Side-chain replacements in a minibinder against an elongin-B-like protein

The target was an elongin-B-like protein from a chordate.

Target sequence: MGGVTTEKRQLSSSTVSLPGTDHQMDVFLMIQRRKTTIFTDAKENSTVFELKCIIESILKQPPREQKLFKNDQLLKDSMTLLECGFTGENTPAEAPALLRLAFLADEISAHRS

Starting minibinder: PSIREIEELIKEIEREPKLSPEEAEKIRNFLRRIKKIIERKGASDALLKIYPRLLKGKRPSRTFVLTQ

Every structure and binding outcome described here was computed, and none was measured.

1. F30L. In the starting design, which served as the first reference, Phe30 of the binder's second helix lay against target Phe28, Phe39, Thr40, Ala93 and Pro96. Predicted affinity fell sharply, and no reliable complex was modelled. Leucine is hydrophobic but smaller than phenylalanine, and with these neighbours it probably left too much of a broad patch uncovered.

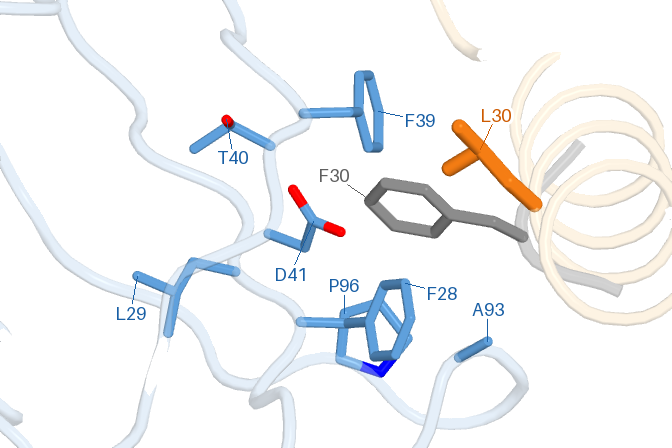
F30L overlaid on the earlier design's pose, with the old side chain gray, the new one orange, and target residues, including Phe28, Phe39 and Pro96, blue. Here and below, any dashes link polar atoms that lie close in one sampled model; the description keeps to bonds found in a majority of the models.

2. L66F. Leu66, on the binder's second strand, made a main-chain hydrogen bond with target Thr37 and rested against target Phe39. The computed verdict was strongly detrimental, and the mutant's position on the target was uncertain. Side-chain replacement leaves the main-chain bonding groups intact, so the ring may instead have disturbed the local packing.

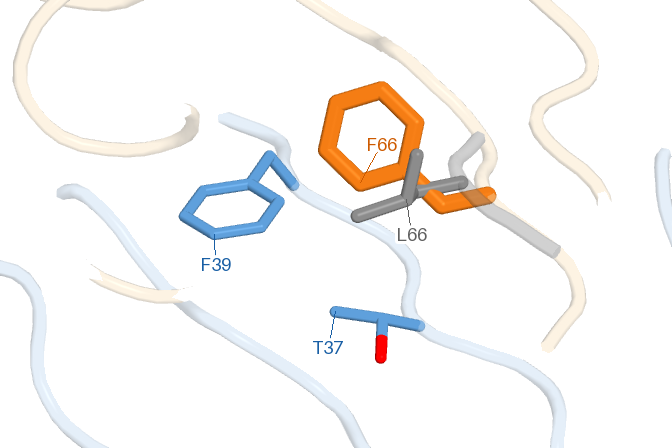
L66F beside target Thr37 and Phe39.

3. F30H+R33H+F64L+L66F. Besides binder Phe30 and Leu66, this mutant altered helical Arg33, which lay on target Glu94 and Pro96, and strand residue Phe64, whose backbone bonded to that of target Phe39. With these replacements, the binder was expected to bind much worse, and it found no convincing placement. Histidine is rather polar for a largely nonpolar patch, but L66F had been damaging by itself, so the other replacements could not be judged.

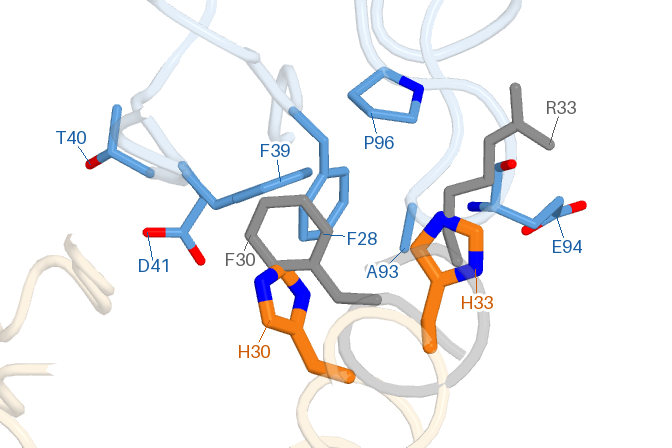
F30H and R33H near target Phe28, Phe39, Glu94 and Pro96.

4. V65M. Val65, in the binder's second strand, fitted against target Ile38 and Ile58. Modelled affinity dropped far below that of the reference, with no dependable binding geometry. Valine is compact and β-branched, which favours a strand; the longer, more flexible methionine may have suited both the strand and the space beside the isoleucines less well.

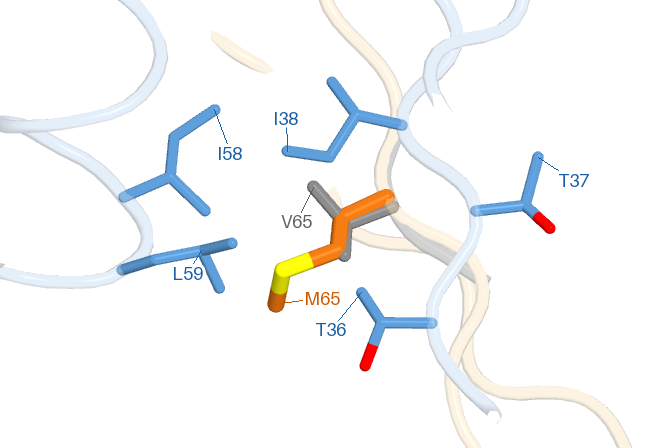
V65M with target Thr37, Ile38, Ile58 and Leu59.

5. L66Q. The binder leucine that paired with target Thr37 and touched target Phe39 became glutamine. The prediction was highly unfavourable and left the complex unresolved. A polar amide was presumably a poor substitute for a hydrocarbon next to the target's aromatic ring.

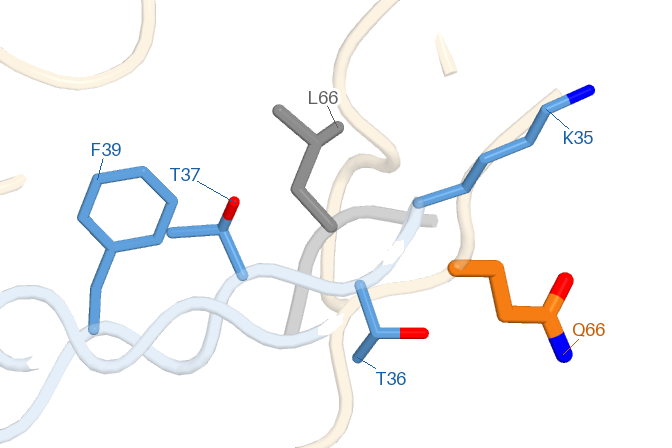
L66Q overlaid on the earlier design's pose, near target Thr37 and Phe39.

6. L66Y. Tyrosine replaced the same binder leucine beside target Thr37 and Phe39. This mutant was expected to bind far more weakly than the reference, and its docking was uncertain. The result echoed L66F, suggesting that an aromatic ring here served the starting interface less well than leucine.

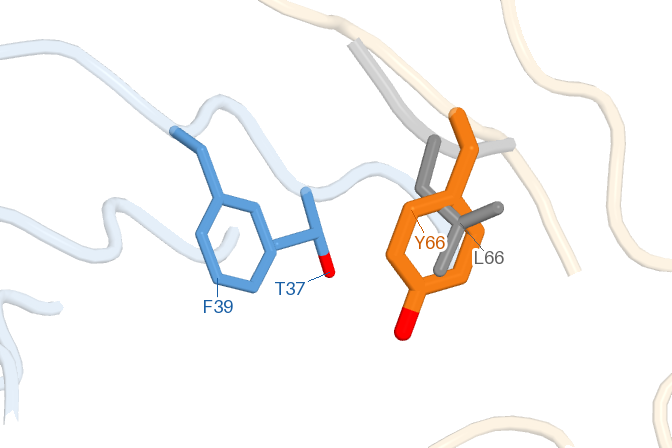
L66Y next to target Thr37 and Phe39.

7. K26L+F30L+I37V+Q68D. In the binder's helix, Lys26 formed a salt bridge with target Asp26 and touched target Phe28, Phe30 covered the patch around target Phe39, and Ile37 met target Met30 and Phe39. The binder's terminal Gln68 made a backbone bond with target Lys35. Predicted affinity was greatly diminished, and no trustworthy pose emerged. Removing a charge pair while shrinking two hydrophobic side chains could have contributed, although F30L alone had been enough for such a loss.

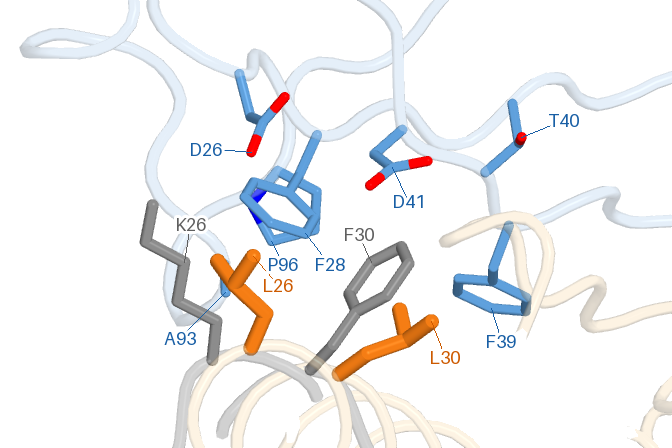
F30L and K26L overlaid on the earlier design's pose, near target Asp26, Phe28 and Phe39.

8. L66G. This replacement removed the binder side chain that touched target Phe39, at the position paired with target Thr37. The computed effect was severely detrimental, leaving the binding mode undefined. Glycine offers almost no packing surface and loosens the backbone, and either property could have weakened the strand pairing.

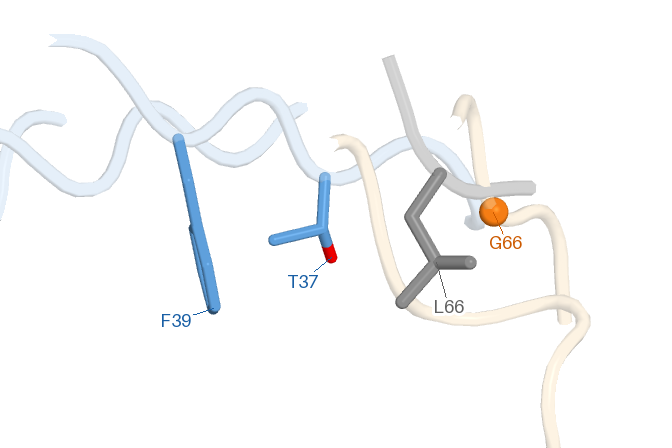
L66G with target Thr37 and Phe39.

9. I37F. Ile37, in the binder's second helix, leaned on target Met30 and Phe39. With phenylalanine in place, the binder was predicted to bind better, and the mutant became the reference. Phe37 kept both contacts and also reached target Thr37. The larger ring probably covered more of the target's strand surface, where methionine and phenylalanine make good partners for an aromatic group.

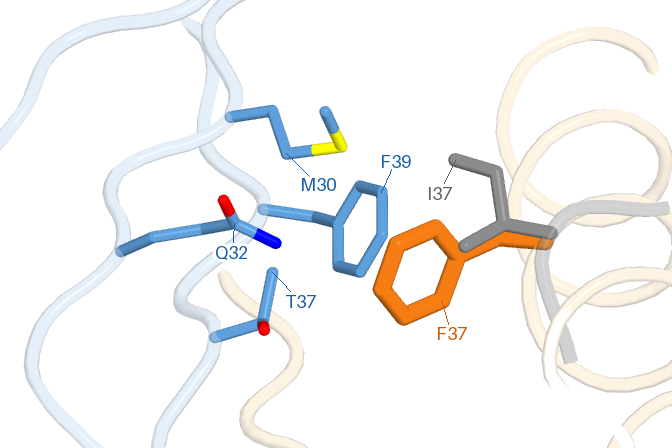
I37F among target Met30, Gln32, Thr37 and Phe39.

10. R33K. The binder's Arg33 lay across target Glu94 and Pro96. Modelled affinity declined steeply from that of the I37F reference, which was kept. Lys33 touched the same residues and carried the same charge, so the contacts did not explain the loss. Possibly the flat guanidinium group had covered this loop better than a slender lysine could.

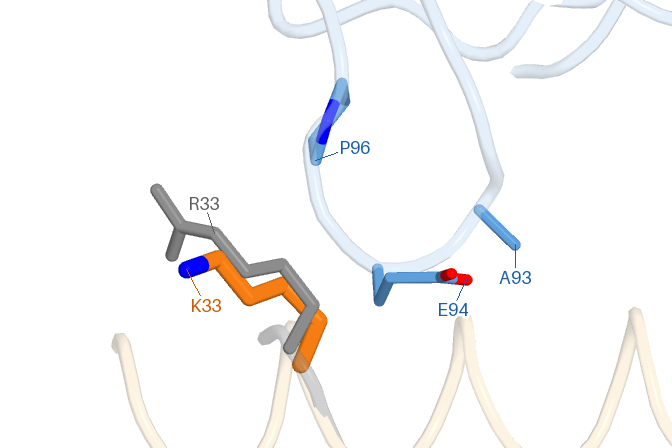
R33K near target Ala93, Glu94 and Pro96.

11. L54I. Leu54, in a binder loop, touched target Ile54. The computed verdict was essentially neutral, and leucine was retained. The new isoleucine made no persistent contact with the target, which suggested that the original contact had contributed little.

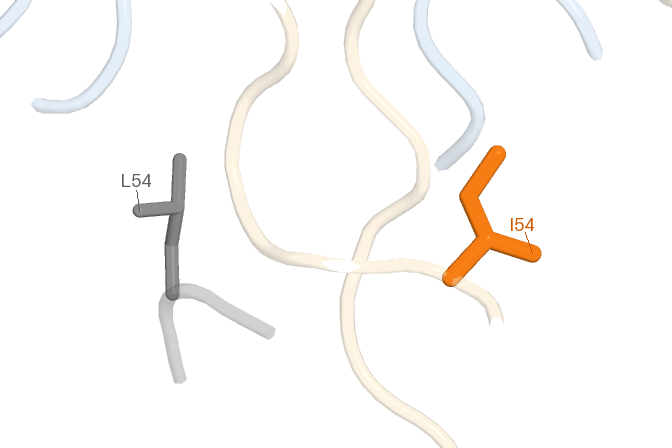
L54I with the old binder overlaid on the new pose, and no target residue close enough to be drawn.

12. F30V+L55D+S61G+F64V. Binder Phe30 sat on the patch around target Phe39, and binder Phe64 paired with that residue's backbone. In the binder's loop, Leu55 only grazed target Ile54, as Ser61 did target Asp41. The mutant was expected to bind much worse, and could not be placed with confidence. Trading two rings for valines may have stripped away packing, while aspartate brought charge near a nonpolar residue, but these effects were not separable.

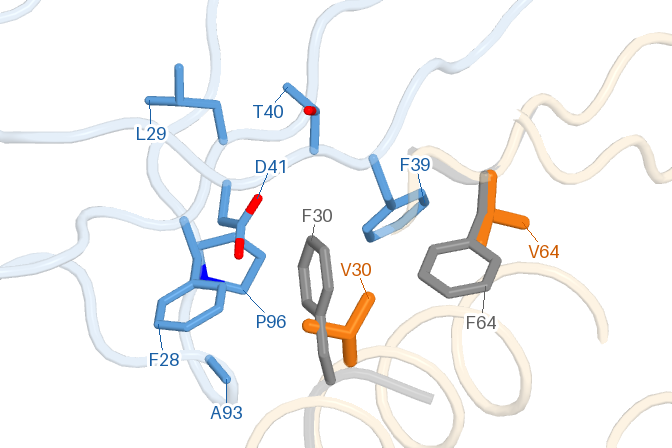
F30V and F64V, with target Phe28, Phe39, Thr40 and Pro96.

13. K26N+F30L+R33F+S61T. In the reference, binder Lys26 now touched only target Phe28. Binder Phe30 spanned target Phe28, Phe39, Thr40, Ala93 and Pro96, binder Arg33 lay on target Glu94 and Pro96, and binder Ser61 brushed target Asp41. Predicted affinity improved, and all four replacements joined I37F in a new reference. Leu30 kept only target Phe39 and Pro96, but Phe33 reached target Met30, Phe39, Glu94, Ala95 and Pro96. Asn26 touched target Phe28 and Ala93, Thr61 made a hydrogen bond involving the backbone with target Asp41, and the binder's unchanged Asn29 gained contacts with target Ala93 and Glu94. Since F30L had fared badly in the starting design, the rings at 33 and 37 may have compensated for the one lost at 30, though no single replacement could be credited with the gain.

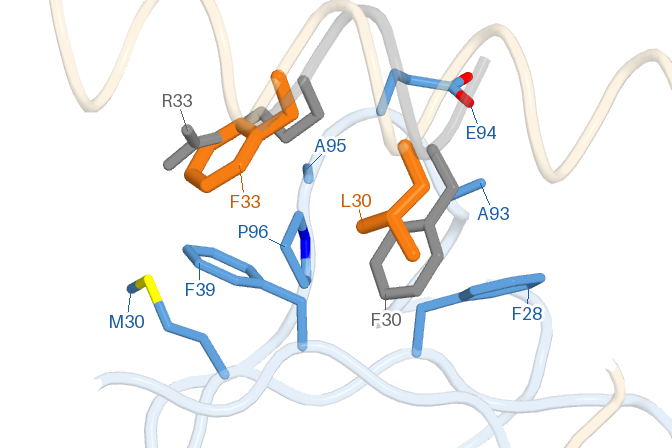
F30L and R33F among target Phe28, Met30, Phe39, Glu94, Ala95 and Pro96.

14. N29T+F37L+R62L+F64Y. On the binder's helix, Asn29 touched target Ala93 and Glu94, and Phe37 covered target Met30 and Phe39. On its strand, Arg62 only skimmed target Phe39, Thr40 and Asp41, while Phe64 paired with target Phe39. The prediction was markedly unfavourable against the new reference and gave no credible complex. Losing the ring at 37 was a plausible cause, given the earlier benefit of I37F, but the accompanying replacements left this unproven.

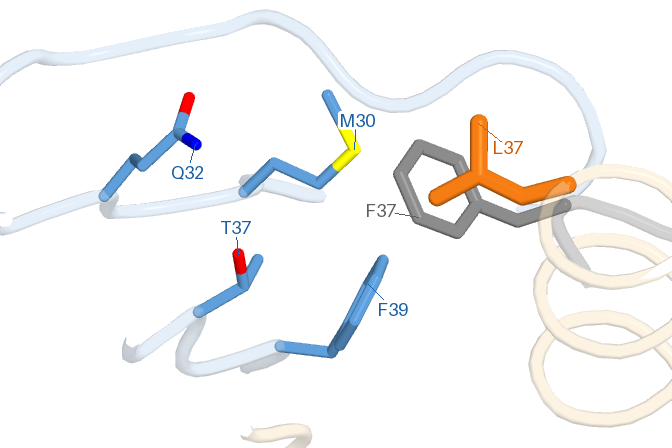
F37L near target Met30, Gln32, Thr37 and Phe39.

15. T63S. Thr63, in the binder's second strand, both hydrogen-bonded to target Thr40 and nestled against it. With serine in place, binding was expected to be far weaker, and the pose became uncertain. Serine keeps the hydroxyl but lacks the methyl group, so threonine's packing or its greater preference for a strand probably mattered.

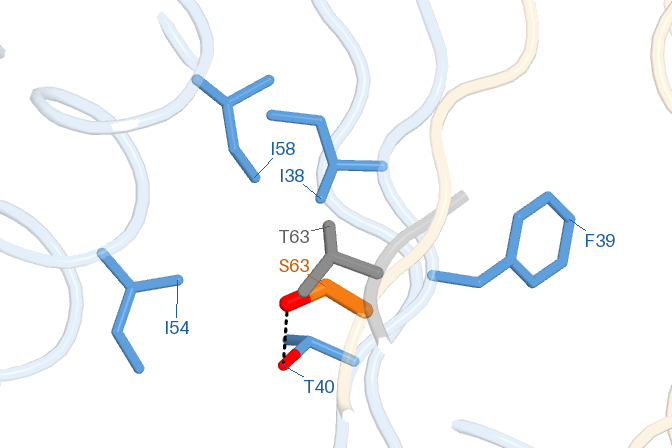
T63S with target Ile38, Phe39, Thr40 and Ile54.

16. L55I+P60E+L66Y+Q68L. In the reference, binder loop residue Leu55 touched target Ile54, and binder Pro60 touched target Asp41 and Ile54. Binder Leu66 and Gln68 made backbone bonds with target Thr37 and Lys35, respectively. Modelled affinity was much reduced, and the reference stood. Both backbone bonds survived and Tyr66 gained contact with target Phe39, but Ile55 and Glu60 had no lasting hold on the target. Binder Asn26 also lost target Ala93, and binder Phe33 lost target Met30. Glutamate may have loosened the loop or been repelled by target Asp41, although L66Y, unfavourable earlier on its own, could have shared the blame.

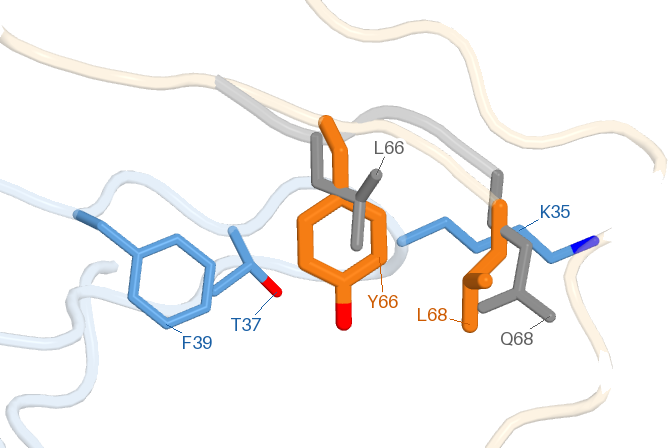
L66Y and Q68L beside target Lys35, Thr37 and Phe39.

The best design overall was mutant 13, which differed from the start by K26N+F30L+R33F+I37F+S61T. It was predicted to bind far better than the starting design, with a confidently modelled interface.

Final minibinder: PSIREIEELIKEIEREPKLSPEEAENIRNLLRFIKKFIERKGASDALLKIYPRLLKGKRPTRTFVLTQ

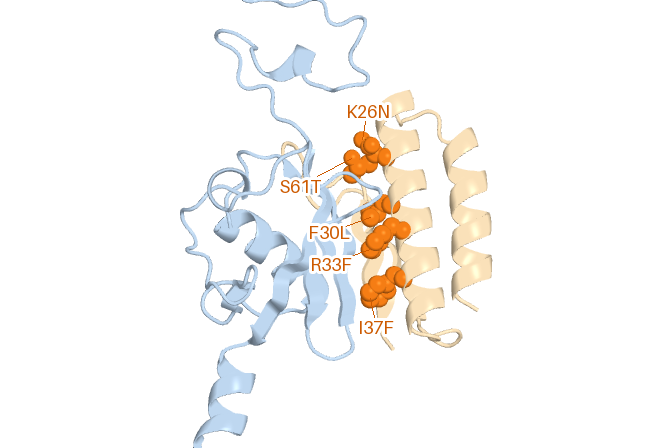
The whole final complex, with the target pale blue, the binder pale orange, and side chains that differ from the start as orange spheres.

The predictions favoured a binder that paired a strand with the target and covered the adjacent nonpolar surface with a helix. Binder positions 64, 66 and 68 supplied backbone bonds to target Phe39, Thr37 and Lys35. The strand did best with threonine at 63 against target Thr40, compact valine at 65 against target Ile38 and Ile58, and leucine at 66. At the periphery, binder Tyr51, Leu54, Leu55 and Pro60 gave nonpolar cover to target Ile54 and Ile58, and binder Thr61 bonded to target Asp41.

On the helix, the predictions favoured hydrophobic side chains at 30, 33, 34 and 37, gathered around target Phe39 and extending to target Met30 and Pro96, with asparagines at 26 and 29 along the edge. Phenylalanine at 37 was the only replacement predicted to help on its own; phenylalanine at 33 and leucine at 30 were favoured only as part of a combination. The computed results argued against shrinking position 30 without added bulk nearby, against lysine at 33, serine at 63 and methionine at 65, and against aromatic residues, glutamine or glycine at 66.